The starting design was a nanobody that lay across helix, strand and loop residues of its target, a DUF2283 domain-containing protein from Chthonomonadetes, using all three CDRs and part of its framework. All structures and binding effects described here were computed, and none was measured.

Target sequence: MPSFELRYDEDNDVLEVTFASPDERLARSFALNDHIFLYADPSFNILAGMAFYNYSSLLLVSETELTELAGLSEAQRQACLNLLLDRPASLFFDLTDPDQLIARVIAPDLEPLVLSSYP

Starting binder sequence: QVQLVESGGGLVQAGGSLRLSCAASGFTGGKKIVHWYRQAPGKEREWVAAILTKNGSTHYADSVKGRFTISRDNAKNTVYLQMNSLKPEDTAVYYCNVIRLLRGGGIYNYWGQGTQVTVSA

Predicted structure:
């Protein structure tokens, strides 16, 4: 049972992800940087969605800096990082160096292609 | 259906060269980002290089910059990893990873079976 909907706008290179969202009226948009946005409650308890602008370019690089988190209070920054470490956010990027606010954007692994080795 | 086939691995002496290929079939439309990864015995999988096949933009891990070159031939739906000045530390199984982005909800993540590269001292 998938827990999210994906919409990829190929022309504008935007990925939008909507998670199960029982109370969207509490959710607000928060920038992680110029390209990555969360849709979450202000306390960072529930992740309602994510948006990735220039998604193919984000996938090309090994690291992305979450620059806007540096401007949060320590308590809010940690709450946001905790939200991002777990599912469903971890399906779309990996916090490779949370102390330096560094992540790697990934594509969710929903369909393995070939897993066997040759004899 | 979609298939990825890596080839070009083998045994080579230090200082030698190999060219790996990742041939893709069953792909139509969308954008593709191709990564090469490698995994040595007892070690975690390590990212090596990436290419966005539409415009040819590339990125490399520091450990391979200047020695490895990723390239593509879009007519053949094939991505190459040219590996020069090989060292014993480059010994690993090399995996091709293709991320395919299609309009709507079409995000697909494909892995090849791997090809062994062995570099002897």
């Amino acid at each position: 049972m998938p827990s999210f909907e994906l919409r990829y706008d190929e022309d504008n290179d935007v990925l939008e992800v909507t998670f199960a969202s029982p109370d969207e009226r509490l959710a607000r948009s928060f920038a992680l940087n110029d390209h990555i946005f969360l849709y979450a409650d202000p306390s960072f308890n529930i992740l309602a969605g994510m948006a990735f602008y220039n998604y193919s370019s984000l996938l090309l690089v090994s690291e992305t800096e979450l620059t806007e988190l540096a401007g949060l209070s320590e308590a809010q920054r940690q709450a946001c990082l905790n939200l991002l470490l777990d599912r469903p956010a971890s399906l779309f990027f990996d916090l490779t160096d949370p102390d330096q606010l560094i992540a790697r954007v990934i594509a969710p692994d929903l369909e393995p292609l070939v897993l066997s080795s040759y004899p | 259906q979609v298939q990825l086939v890596e080839s070009g691995g083998g045994l080579v002496q230090a200082g030698g060269s190999l060219r790996l290929s990742c041939a893709a079939s069953g792909f139509t439309g969308g954008k593709k980002i191709v990564h090469w990864y490698r995994q040595a015995p007892g070690k975690e999988r390590e990212w090596v290089a990436a290419i966005l096949t539409k415009n040819g933009s590339t990125h490399y891990a520091d450990s391979v910059k200047g020695r490895f070159t990723i390239s593509r031939d879009n007519a053949k739906n094939t991505v190459y990893l040219q590996m020069n000045s090989l060292k014993p530390e480059d010994t690993a199984v090399y995996y091709c990873n293709v991320i395919r982005l299609l309009r709507g909800g079409g995000i697909y993540n494909y892995w090849g079976q791997g090809t062994q590269v062995t570099v002897s001292a």

With each chain numbered sequentially, binder Ile33, Ala50, Leu52 and His59 gathered around target Leu60, while framework Tyr37 and Trp47 met target Arg104. In CDR3, Ile99 and Leu101 rested against target Leu59, and Gly104 paired with the backbone of target Tyr8. This design was the first baseline, the best binder so far, from which each mutant was made and against which it was judged.

The first mutant combined K31H, S57D and Y108G. Lys31 had formed a salt bridge with target Asp13 and a hydrogen bond to the target's Glu10 backbone, Ser57 had grazed target Leu60, and Tyr108 had made no lasting contact. After these mutations, the binder was predicted to bind about as before, and the baseline stood. His31 kept the hydrogen bond and added packing against target Tyr8, which, with small gains elsewhere, may have offset the lost salt bridge.

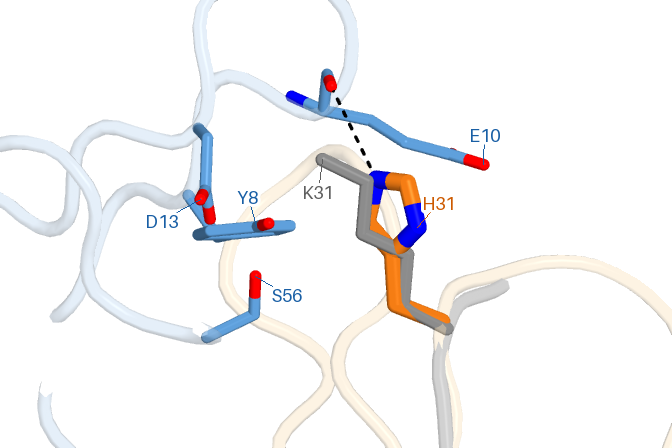
K31H is shown with the old side chain in gray, the new one in orange, and target Tyr8, Glu10, Asp13 and Ser56 in blue. Here and below, any dashes link polar atoms that lie close in one sampled model; the description keeps to bonds found in a majority of the models.

K31N, A50W and G105Y replaced the same lysine, an alanine against target Leu60, and a glycine skimming target Leu6 and Tyr8. With the binder so modified, its predicted affinity fell sharply. No reliable pose emerged, possibly because one or both new aromatic rings lacked room.

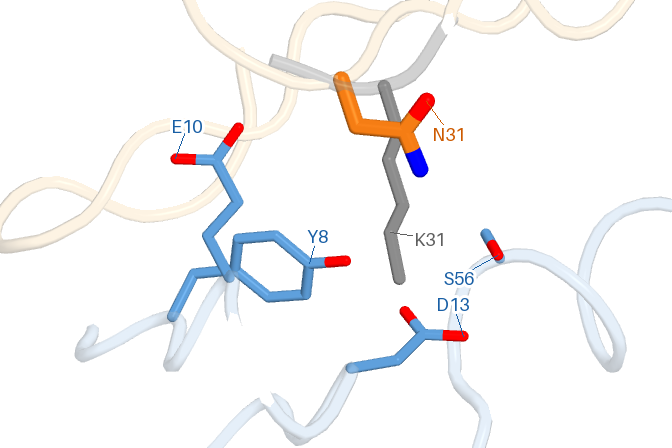
K31N is shown with target Tyr8, Glu10, Asp13 and Ser56.

H35E, L102V and Y110F altered a histidine hydrogen-bonded to the backbone of target Leu59, a leucine brushing target Tyr8, and a tyrosine with no steady partner. The computed effect on binding was strongly unfavorable, and the pose was uncertain. A charged glutamate cannot donate a hydrogen bond and may have been costly to bury there.

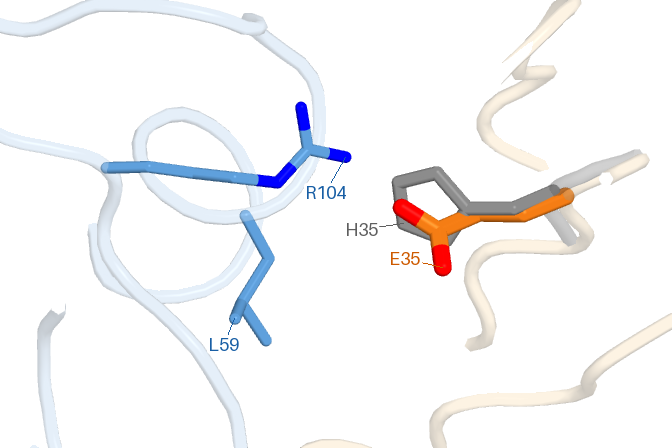
H35E is shown with target Leu59 and Arg104, the mutant overlaid on the baseline pose.

A50T and L52I changed two residues packed against target Leu60, while R103K changed one lightly touching target Tyr8, Glu10 and Asp11. After these mutations, the binder was expected to bind far more loosely. It could not be placed with confidence, but two side chains branching close to the backbone may have crowded target Leu60.

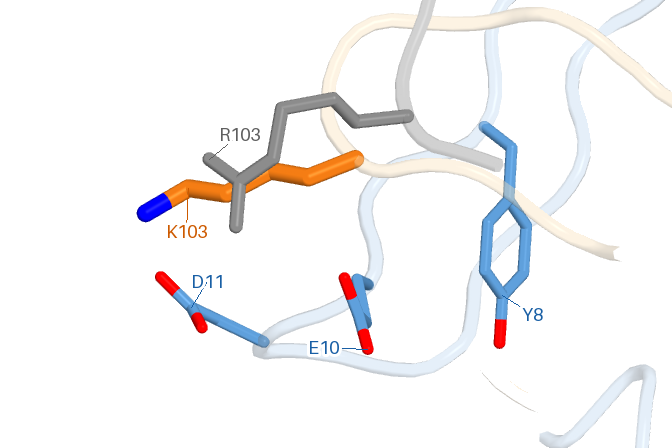
R103K is shown with target Tyr8, Glu10 and Asp11.

I51R, R103V and G104S replaced an isoleucine at the margin of target Leu60, the same arginine, and the glycine bonded to target Tyr8. Through these changes, modelled affinity dropped steeply, leaving no dependable pose. Glycine adopts backbone shapes that other residues resist, so serine may have disturbed the pairing, although its effect was not isolated.

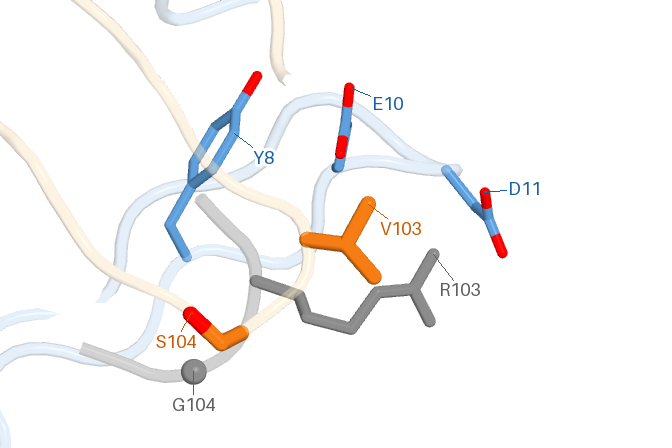
R103V and G104S are shown with target Tyr8, Glu10 and Asp11.

S57Y, G104W and I107L changed the serine near target Leu60, the same glycine, and an isoleucine seated on target Leu6 and Leu15. The combination was predicted to be unfavorable. Its pose was unresolved, and loss of the glycine or reshaping of the hydrophobic contact could each have contributed.

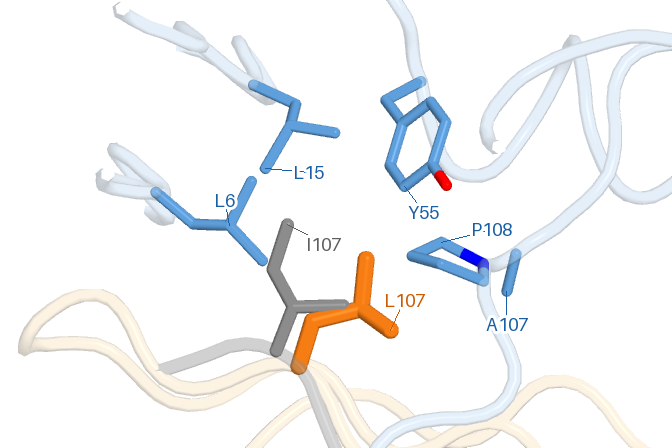
I107L is shown with target Leu6, Leu15, Tyr55, Ala107 and Pro108.

L52F, I99R and Y108I replaced the leucine on target Leu60, an isoleucine against target Leu59 and Ala107, and a tyrosine without stable contacts. Afterwards, the binder was predicted to bind much more weakly. No clear pose was found, and placing a long, charged arginine in a nonpolar contact was one plausible cause.

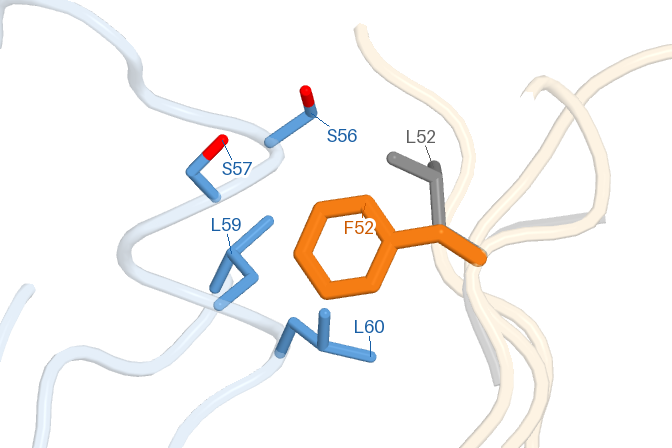
L52F is shown with target Ser56, Ser57, Leu59 and Leu60, the mutant overlaid on the baseline pose.

R103N alone shortened the CDR3 residue that had only brushed target Tyr8, Glu10 and Asp11. Through this mutation, predicted affinity rose, and the mutant became the baseline. Asn103 packed against target Glu10 and hydrogen-bonded to its backbone. The short amide probably supplied a well-placed polar contact where the flexible arginine had not settled, even beside acidic residues.

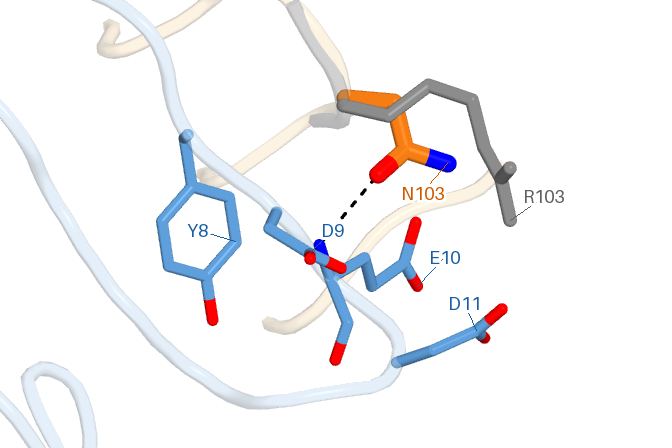
R103N is shown with target Tyr8, Asp9, Glu10 and Asp11.

G30K, L102R and G105A changed residues in glancing contact with target Glu10, Tyr8 and Leu6, respectively. The computed effect was favorable, and all three were carried forward. Lys30 had no steady partner, Arg102 grazed target Tyr8 and Glu10, Ala105 still skimmed target Leu6, and binder Lys31 gained a hydrogen bond to target Tyr8. Added positive charge near the target's acidic stretch, or a stiffer CDR3, may have helped, but no single mutation could be credited.

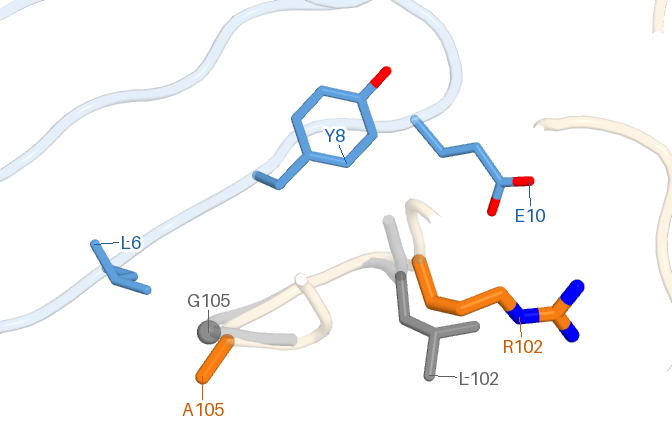
L102R and G105A are shown with target Leu6, Tyr8 and Glu10.

R102W, G104M and I107L replaced the new arginine, the glycine paired with target Tyr8, and the isoleucine now against target Leu6, Leu15 and Tyr55. After these mutations, much looser binding was predicted. The pose was again uncertain, consistent with a need for Gly104 or Ile107, though the bulky tryptophan could also have interfered.

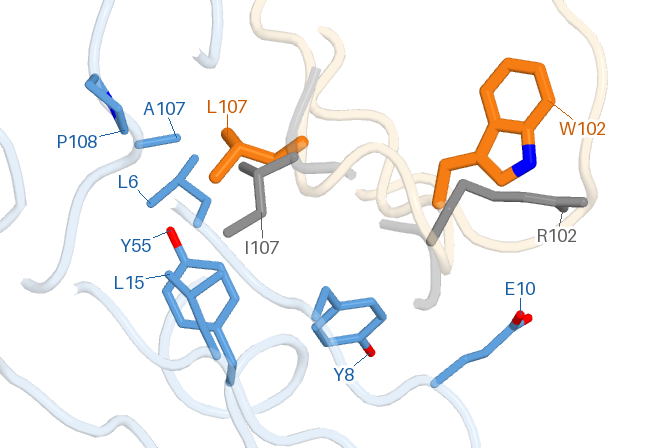
I107L and R102W are shown with target residues including Leu6, Tyr8, Glu10 and Leu15.

R102K exchanged one positive side chain for another at the fringe of target Tyr8 and Glu10. With this change, modelled affinity held about steady, and the baseline kept arginine. Lysine made the same light contacts, suggesting that arginine's particular shape was not required.

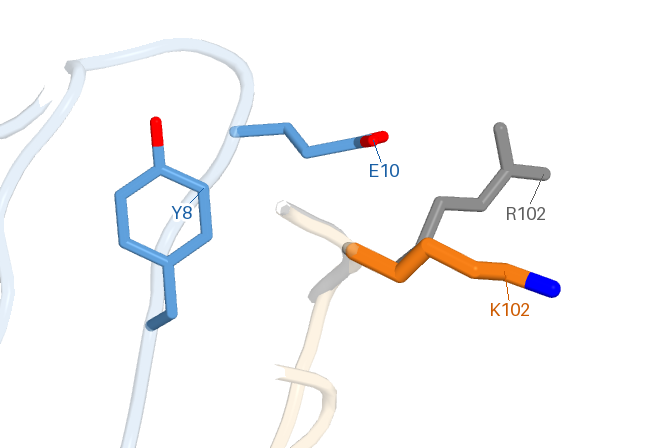
R102K is shown with target Tyr8 and Glu10.

R102L, A105V and Y110E changed that arginine, the alanine bordering target Leu6, and a tyrosine now just reaching target Leu113. The predicted effect was unfavorable. Val105 packed against target Leu6 and Leu102 kept the light contacts, but Glu110 lay close to target Glu111. Repulsion between these like charges, along with the lost positive charge, may have outweighed the added packing.

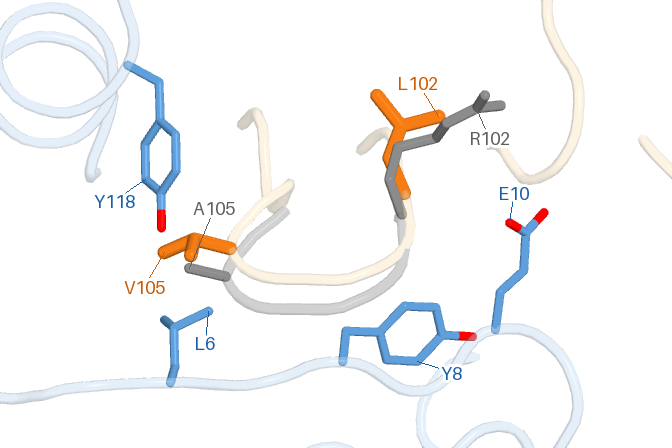
A105V and R102L are shown with target Leu6, Tyr8, Glu10 and Tyr118.

H35V, L52N and N55D replaced the histidine bonded to target Leu59, the leucine on target Leu60, and an asparagine with no persistent contact. After these mutations, the binder was predicted to bind more tightly, and all three entered the baseline. Val35 only grazed target Leu59, while Asn52 still lay against target Leu60. Binder Trp47 gained packing with target Val61 and binder Asn103 a second hydrogen bond to target Glu10, whereas binder Tyr37 lost its bond to target Arg104. A small resettling of the whole interface may explain the gain, which could not be assigned to one mutation.

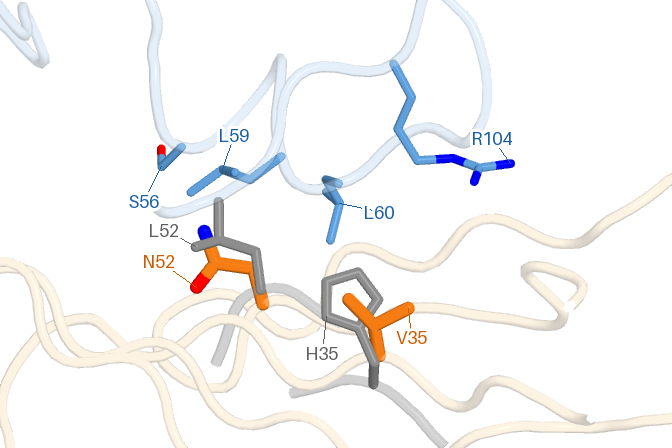
L52N and H35V are shown with target Ser56, Leu59, Leu60 and Arg104.

S57G and A105D altered marginal contacts with target Leu60 and Leu6, while L101F enlarged a residue nestled among target Tyr8, Tyr55, Ser56 and Leu59. With the binder so changed, computed affinity fell greatly. Phe101 kept the same partners, Asp105 formed backbone hydrogen bonds with target Arg7 and Tyr8, and further contacts appeared elsewhere, but binder Asn103 lost its second bond to target Glu10. The contacts did not readily explain so large a loss, though strain from the ring or the added negative charge was possible.

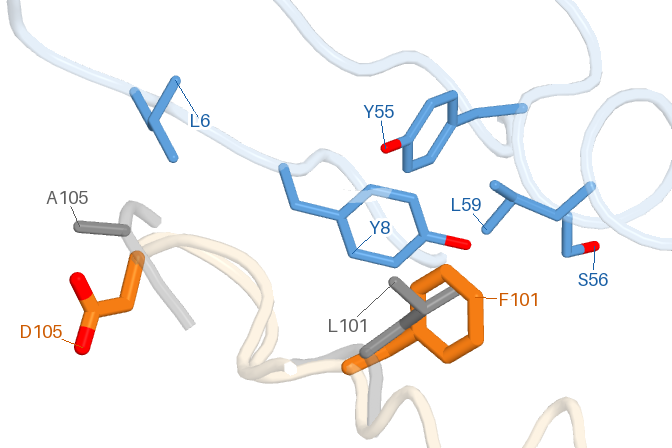
L101F and A105D are shown with target Leu6, Tyr8, Tyr55, Ser56 and Leu59.

K30G, L101G and N103L removed a lysine with no fixed partner, the same nestled leucine, and the asparagine bonded to target Glu10. The modelled effect was highly unfavorable, with no trustworthy pose. Glycine probably left a hollow at the interface, and leucine could not replace the amide's hydrogen bonding.

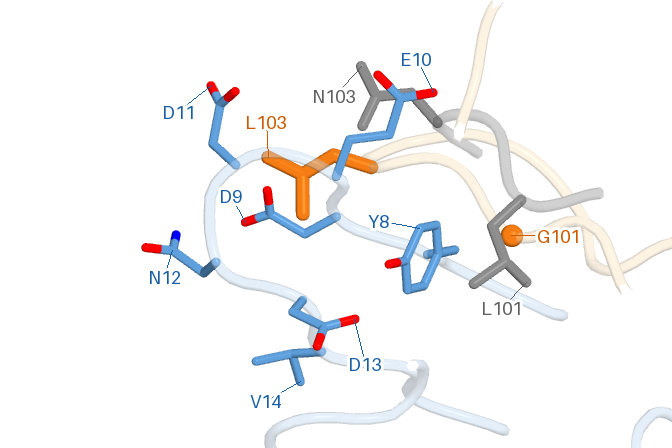
N103L and L101G are shown with target Tyr8 through Val14, the mutant overlaid on the baseline pose.

I99L, R102Y and A105G changed the isoleucine against target Leu59 and Ala107, the arginine near target Tyr8 and Glu10, and the alanine near target Leu6. Afterwards, the binder was expected to bind far more weakly, and its placement was unclear. Because Gly105 had been accommodated in the starting design, the altered shape at position 99 or the ring at 102 seemed likelier causes.

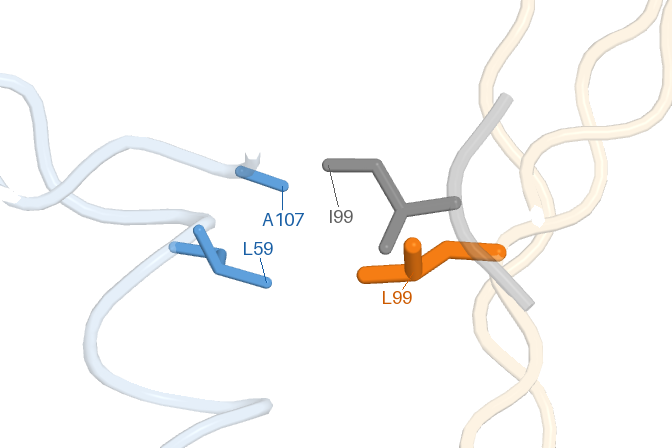
I99L is shown with target Leu59 and Ala107.

I99S, G104S and N109G replaced the same isoleucine, the glycine paired with target Tyr8, and an asparagine hydrogen-bonded to the backbone of target Ala107 and Pro108. Through these mutations, predicted affinity declined sharply. No well-defined pose remained, perhaps because three CDR3 attachment points had been disturbed at once.

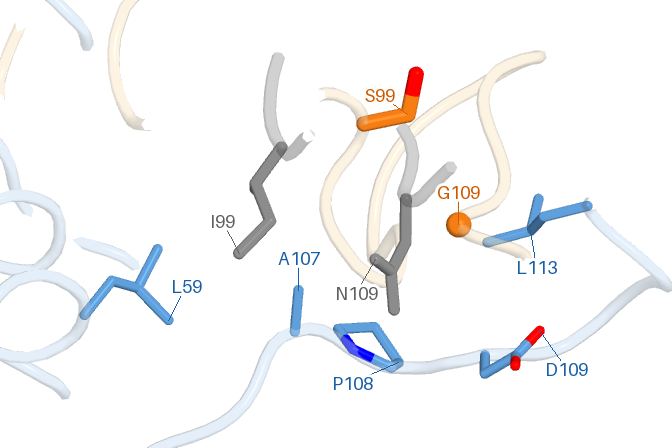
N109G and I99S are shown with target Leu59, Ala107, Pro108, Asp109 and Leu113, the mutant overlaid on the baseline pose.

The best design overall carried G30K, H35V, L52N, N55D, L102R, R103N and G105A. It was predicted to bind far better than the starting design, and its interface was modelled with confidence.

Final binder sequence: QVQLVESGGGLVQAGGSLRLSCAASGFTGKKKIVVWYRQAPGKEREWVAAINTKDGSTHYADSVKGRFTISRDNAKNTVYLQMNSLKPEDTAVYYCNVIRLRNGAGIYNYWGQGTQVTVSA

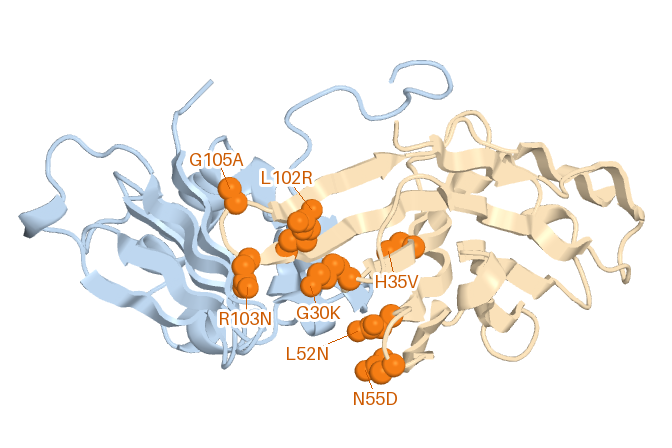
The final complex is shown with the target in pale blue, the binder in pale orange, and side chains that differ from the start as orange spheres.

Taken together, the predictions favored a binder with closely fitted aliphatic side chains at its center: Ile33, Ile99 and Leu101 around target Leu59, and Ile107 against target Leu6, Tyr8, Leu15 and Pro108. Binder Ala50, Asn52 and His59 surrounded target Leu60, while framework Trp47 covered target Val61, Ser62 and Arg104, and framework Trp111 met target Leu113. The favored polar contacts were to the target's backbone, from binder Asn103 to target Glu10, binder Gly104 to target Tyr8, and binder Asn109 to target Ala107 and Pro108. Of these features, only the short amide at 103 was shown to help by a single mutation. At the binder's rim, position 102 accepted arginine or lysine, and alanine suited 105.

The predictions disfavored every mutant that replaced binder Ile99, Leu101, Gly104 or Ile107, even conservatively. They also went against mutants with larger residues at 50 or anything beyond alanine at 105, isoleucine or phenylalanine at 52, or acidic residues at 35, 105 or 110, although aspartate was tolerated at the peripheral positions 55 and 57. Because these mutations came in combinations, each marked a likely risk rather than an established cause.